# A nanobody against a Pseudonocardiaceae CBS domain protein

The site on this CBS domain protein from Pseudonocardiaceae posed a problem of mixed chemistry. Its loops and helical stretches placed charged side chains beside small nonpolar ones and exposed backbone, so a nanobody had to cover the nonpolar patches without leaving polar groups buried and unpaired. Every structure and outcome here was computed, and none was measured.

Target sequence, possibly one domain of the full protein: MSTRSPSPVETATAHLSRRRTVGQVMRPPATIEPEAHLAAAAYMIEHLHDPALVVVDDDTREPVAMITAAEITRAVAHGRSPEDTRVSQVVTAKPVTVRADAVAEDAARLMLSHGIRHLPVVEGRRLVGMVELADLCRMSFAP

Starting nanobody: QVQLVESGGGLVQPGRSLRLSCAASGYDISDYSVAWYRQAPGKQRELVASIYLLDYTDYADSVKGRFTISRDNGKNTVYLQMNSLKPEDTAVYYCNVGASDYWGQGTQVTVSS

Numbering is sequential along each chain and follows no antibody scheme. All substitutions were in the binder, and each step was made on and compared with the baseline, the best design up to that point.

## 1. L54Y/G98N

Leu54 in CDR2 rested against target Pro34 and Val64, while Gly98 in CDR3 only grazed target Thr92. The pair of substitutions was strongly disfavored by the calculation. The variant could not be placed reliably, so its contacts were unknown. Tyrosine may have fitted poorly on the nonpolar patch, or asparagine may have crowded a spot that previously held no side chain.

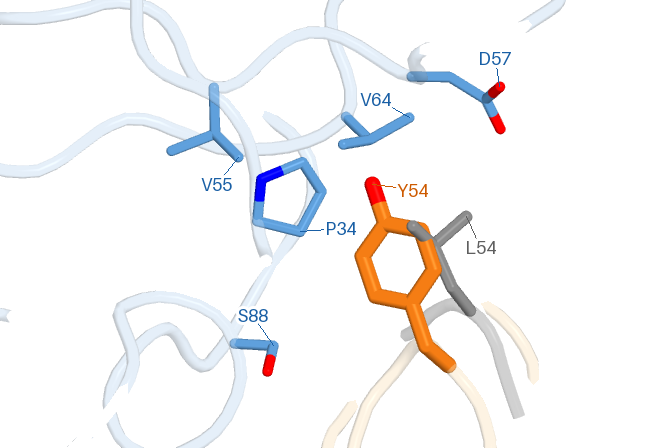
L54Y with target Pro34, Val55, Asp57, Val64 and Ser88, showing the old side chain in gray, the new one in orange and target residues in blue. Dashes in these pictures mark polar contacts in a single prediction; the text counts only contacts that most of the models share.

## 2. Y32S/Y56F

Tyr32 in CDR1 lay against target Ala93, and Tyr56 in CDR2 both touched and hydrogen-bonded to target Glu35. Together the substitutions were predicted to be highly damaging, and no trustworthy arrangement of the complex emerged. Serine removed the ring that had met Ala93, and phenylalanine removed a hydroxyl beside Glu35, but the two effects could not be separated.

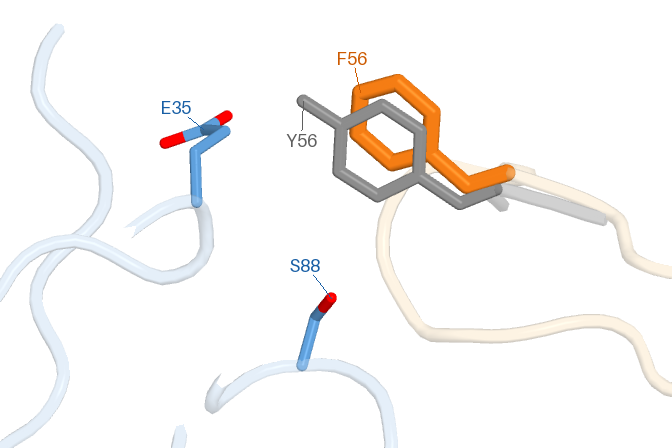
Y56F, laid onto the baseline pose, with target Glu35 and Ser88.

## 3. L53Q/D58S

Both positions were in CDR2, where Leu53 sat on target Val91 and Ala93 and Asp58 hydrogen-bonded to target Gln89. The change was computed to be unfavorable, though less severely than the preceding ones. The binder's position was again uncertain. A polar amide probably suited the nonpolar patch less well than leucine, and serine may have been too short to reach Gln89.

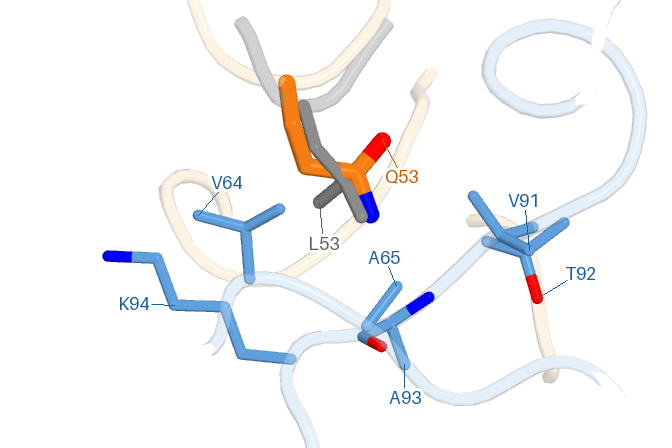
L53Q, laid onto the baseline pose, with target Val64, Ala65 and Val91 through Lys94.

## 4. D31S/Y32F

Asp31 in CDR1 engaged target Lys94 through packing, a salt bridge and a hydrogen bond between backbones. Its neighbor Tyr32 contacted target Ala93. The calculation heavily disfavored this variant and gave it no dependable binding mode. Losing the charge opposite Lys94 was a plausible cause, although the tyrosine hydroxyl disappeared at the same time and may also have mattered.

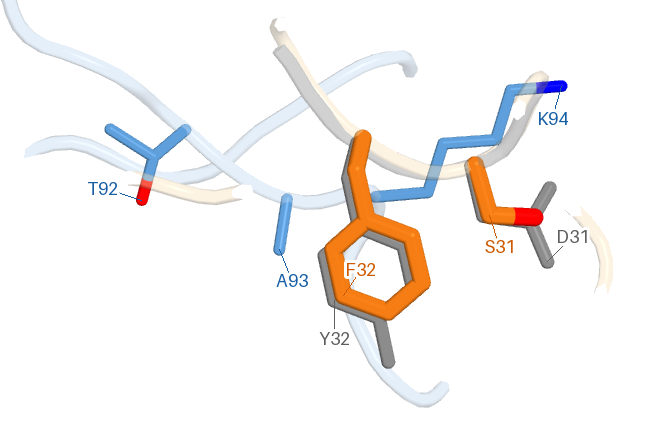
D31S/Y32F with target Thr92, Ala93 and Lys94.

## 5. S33W/Y56H

Ser33 in CDR1 lay against target Thr92, their backbones joined by a hydrogen bond, and Tyr56 bonded to target Glu35. These substitutions were predicted to destabilize the complex greatly. No convincing placement was found. Backbone pairing requires the chains to approach closely, so tryptophan at position 33 may have held them apart; this step alone did not reveal the histidine's role.

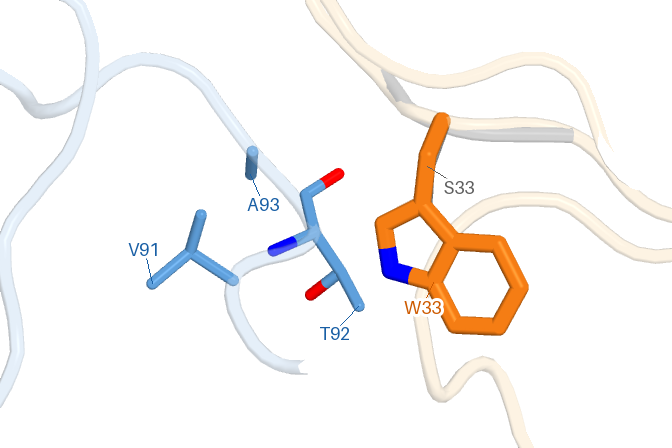
S33W, laid onto the baseline pose, with target Val91, Thr92 and Ala93.

## 6. S30D/L53N

Ser30 in CDR1 made only glancing contact with target Lys94, whereas Leu53 covered target Val91 and Ala93. The combination was predicted to be very harmful, leaving the geometry of the complex unresolved. Asparagine is close to leucine in size but needs hydrogen-bond partners, which valine and alanine side chains cannot supply. That made L53N the likelier cause.

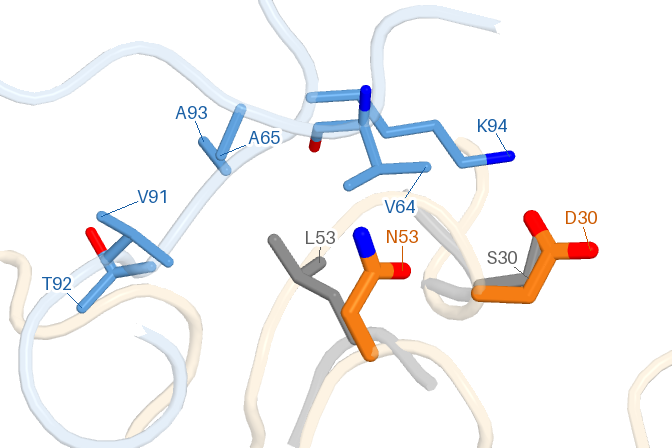
S30D/L53N, laid onto the baseline pose, with target Val64, Ala65 and Val91 through Lys94.

## 7. S33Y/G98D

Both original residues met target Thr92, Ser33 through packing and backbone pairing and Gly98 only marginally. Replacing them was computed to be strongly unfavorable. The model offered no reliable contacts to inspect. Enlarging two small residues near the same threonine may have obstructed the approach, and the aspartate may have brought in a charge with no partner.

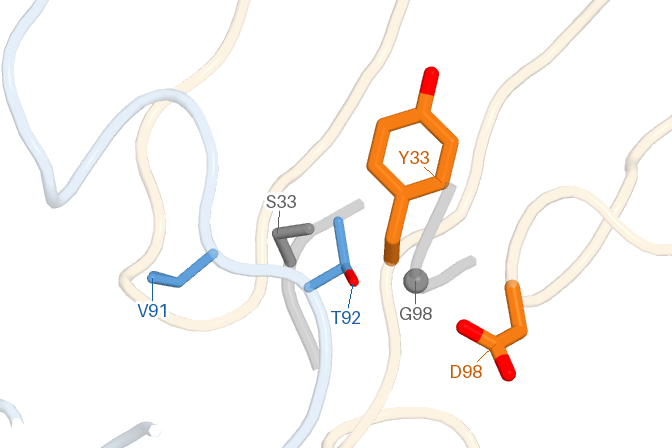
S33Y/G98D with target Val91 and Thr92.

## 8. L53E/G98N

Leu53 supplied nonpolar contact with target Val91 and Ala93, and Gly98 brushed target Thr92. The calculation disfavored the pair by a wide margin and did not settle on an orientation. Stripping water from a carboxylate to set it against nonpolar side chains is costly, which could explain the result. However, G98N had also been present in step 1 and remained a suspect.

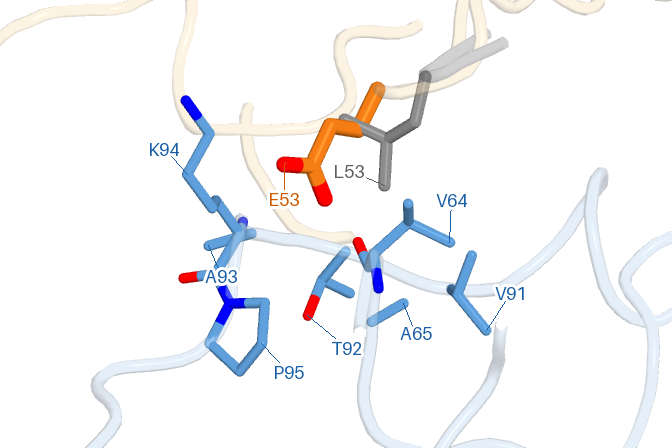
L53E with target Val64, Ala65 and Val91 through Pro95.

## 9. S33P/L54G

Ser33 paired with the backbone of target Thr92, and Leu54 leaned on target Pro34 and Val64. A large destabilization of the complex was predicted, with no credible docking. Either substitution could have been responsible: proline lacks a backbone NH and restricts loop shape, while glycine left no side chain to cover the nonpolar patch.

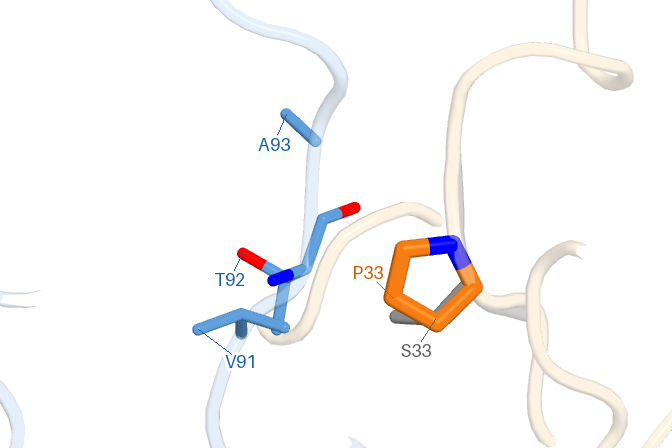
S33P, laid onto the baseline pose, with target Val91, Thr92 and Ala93.

## 10. Y56R/G98R

Tyr56 hydrogen-bonded to target Glu35, and Gly98 sat at the edge of contact with target Thr92. Introducing both arginines was predicted to be severely damaging. Arg56 could in principle have paired with Glu35, but the placement was too uncertain to show this. The bulk of Arg98 was a possible cause, as every replacement of that glycine had accompanied a loss.

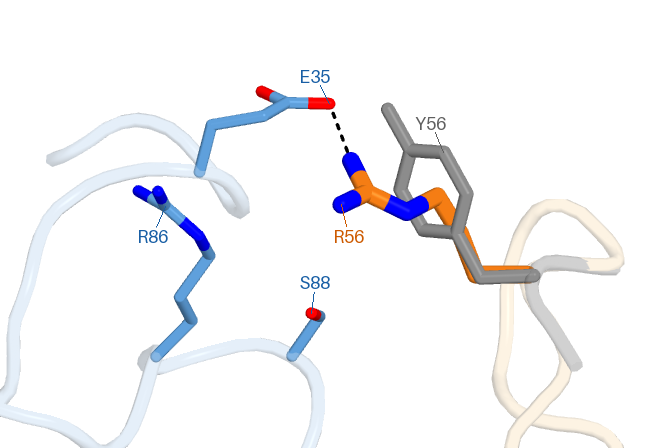
Y56R with target Glu35, Arg86 and Ser88.

## 11. Y32E/Y56H

Tyr32 covered target Ala93, while Tyr56 lay against target Glu35 and bonded to it. This variant was computed to be highly unfavorable, and its binding mode stayed undefined. Glutamate put a charge where an aromatic ring had met a nonpolar side chain, a plausible mismatch, though Y32E was not tested alone.

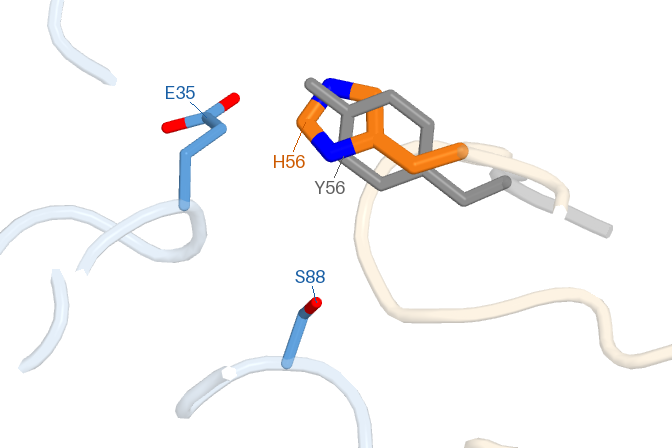
Y56H with target Glu35 and Ser88.

## 12. S30D/Y56H

Ser30 skimmed target Lys94, and Tyr56 had its packing and hydrogen bond with target Glu35. The pair was predicted to be advantageous and became the new baseline.

Asp30 still only skimmed Lys94. His56 lost the hydrogen bond and made light contact with target Glu35 and Ser88. These contacts did not explain the gain, although longer-range attraction between Asp30 and Lys94 may have contributed. The result showed that the bond to Glu35 was dispensable in the model. It also pointed to S33W, L53N and Y32E as the probable causes of the losses in steps 5, 6 and 11.

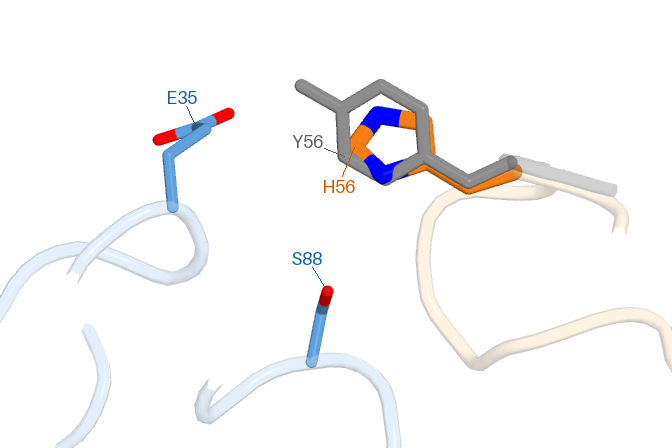
Y56H with the target's Glu35 and Ser88.

## 13. S33M/L53S

In the baseline carrying S30D/Y56H, Ser33 still paired with the backbone of target Thr92, and Leu53 lay across target Val91, Thr92 and Ala93. The substitutions were predicted to do substantial harm, and the binder could no longer be positioned with confidence. Methionine probably added bulk where the chains ran close, while serine withdrew nonpolar surface from the neighboring patch.

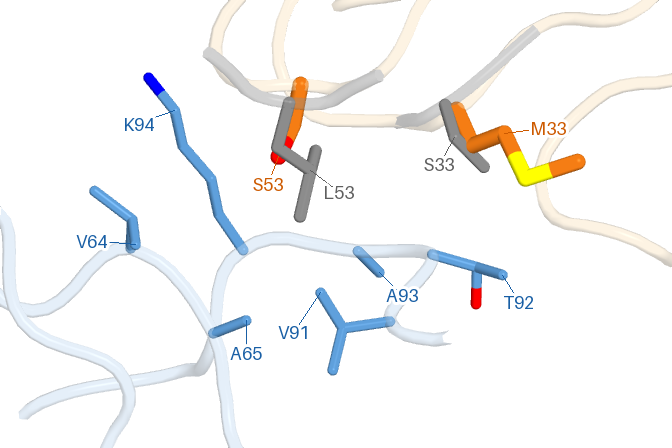
S33M/L53S, laid onto the baseline pose, with target Val64, Ala65 and Val91 through Lys94.

## 14. Y52D/H56K

Tyr52 in CDR2 rested on target Ser88 and Gln89, and His56 lightly touched target Glu35 and Ser88. The calculation strongly favored this pair, which was carried forward into the baseline.

Asp52 kept the contacts with Ser88 and Gln89, added a hydrogen bond to Ser88 and formed a salt bridge with target Arg86. Lys56 also lay against Arg86, despite their like charges. The binder shifted as well: the backbone bond of Asp31 moved from target Lys94 to Ala93, and Tyr32 moved from target Ala93 to Thr92. Ser33 exchanged its pairing with Thr92 for a hydrogen bond to the backbone of Gln89.

The new polar contacts of Asp52 offered the most direct explanation, but neither substitution was isolated, and the shift itself may have contributed.

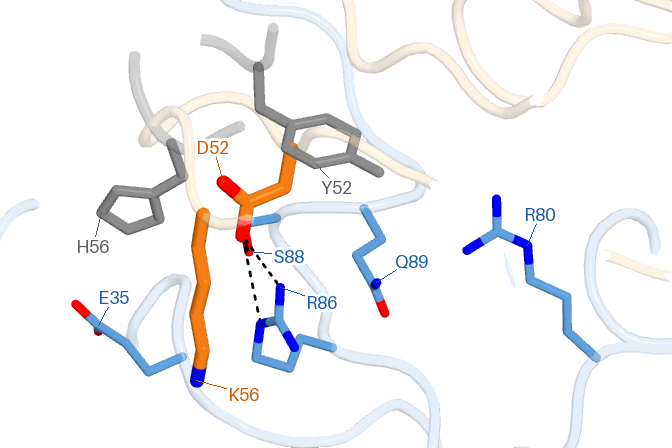
Y52D/H56K with target Glu35, Arg80, Arg86, Ser88 and Gln89.

## 15. S33T/L53R

Ser33 now touched target Gln89 and bonded to its backbone. Leu53 covered target Val91, Thr92 and Ala93 and paired with the backbone of target Ser88. The change was predicted to destabilize the complex sharply, and no well-defined arrangement remained. Arginine on the largely nonpolar patch was the more obvious mismatch, though even threonine's extra methyl may have crowded position 33.

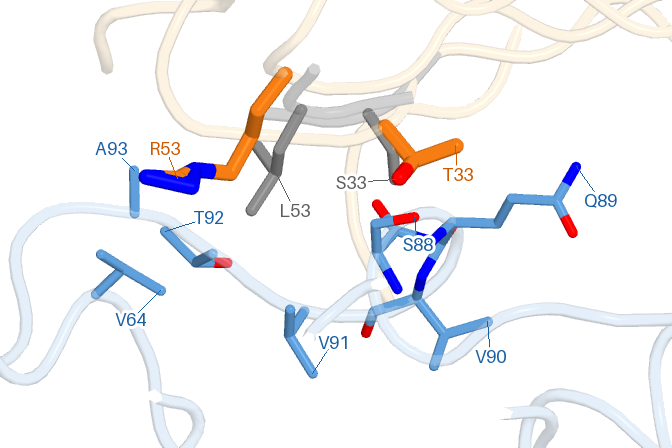
S33T/L53R, laid onto the baseline pose, with target Val64 and Ser88 through Ala93.

## What the predictions favored

The best design came from step 14. It differed from the start by S30D/Y52D/Y56K and was computed to be far more favorable, with a confidently modelled interface.

Final nanobody: QVQLVESGGGLVQPGRSLRLSCAASGYDIDDYSVAWYRQAPGKQRELVASIDLLDKTDYADSVKGRFTISRDNGKNTVYLQMNSLKPEDTAVYYCNVGASDYWGQGTQVTVSS

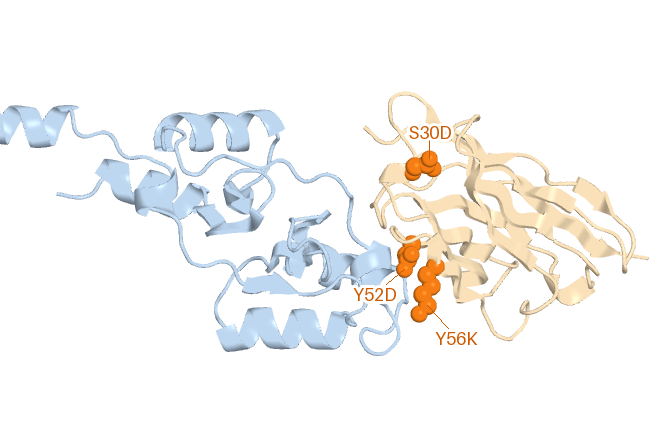
The whole final complex, with the target pale blue, the binder pale orange and side chains that differ from the start as orange spheres.

The predictions favored acidic binder residues opposite the target's basic ones: Asp31 with Lys94, Asp52 and Asp58 with Arg86, and Asp101 with Arg74. Binder Ser50 and Asp58 also hydrogen-bonded to target Gln89. Nonpolar contact came from binder Leu53 on target Val91 through Ala93, Leu54 on Pro34 and Glu35, Tyr32 on Thr92 and Ala99 on Val90. In the binder's framework, Tyr37, Leu47 and Trp103 met target His78 and Arg80, though these positions were never varied.

Because substitutions always came in pairs, the preferences at single positions remained inferences. Position 56 accepted tyrosine, histidine or lysine, and position 30 serine or aspartate. The predictions favored keeping the acid at 31, tyrosine at 32, a small serine at 33, leucines at 53 and 54, and glycine at 98. The changes most consistently associated with predicted losses were added bulk at 33 or 98 and polar or charged side chains at 53.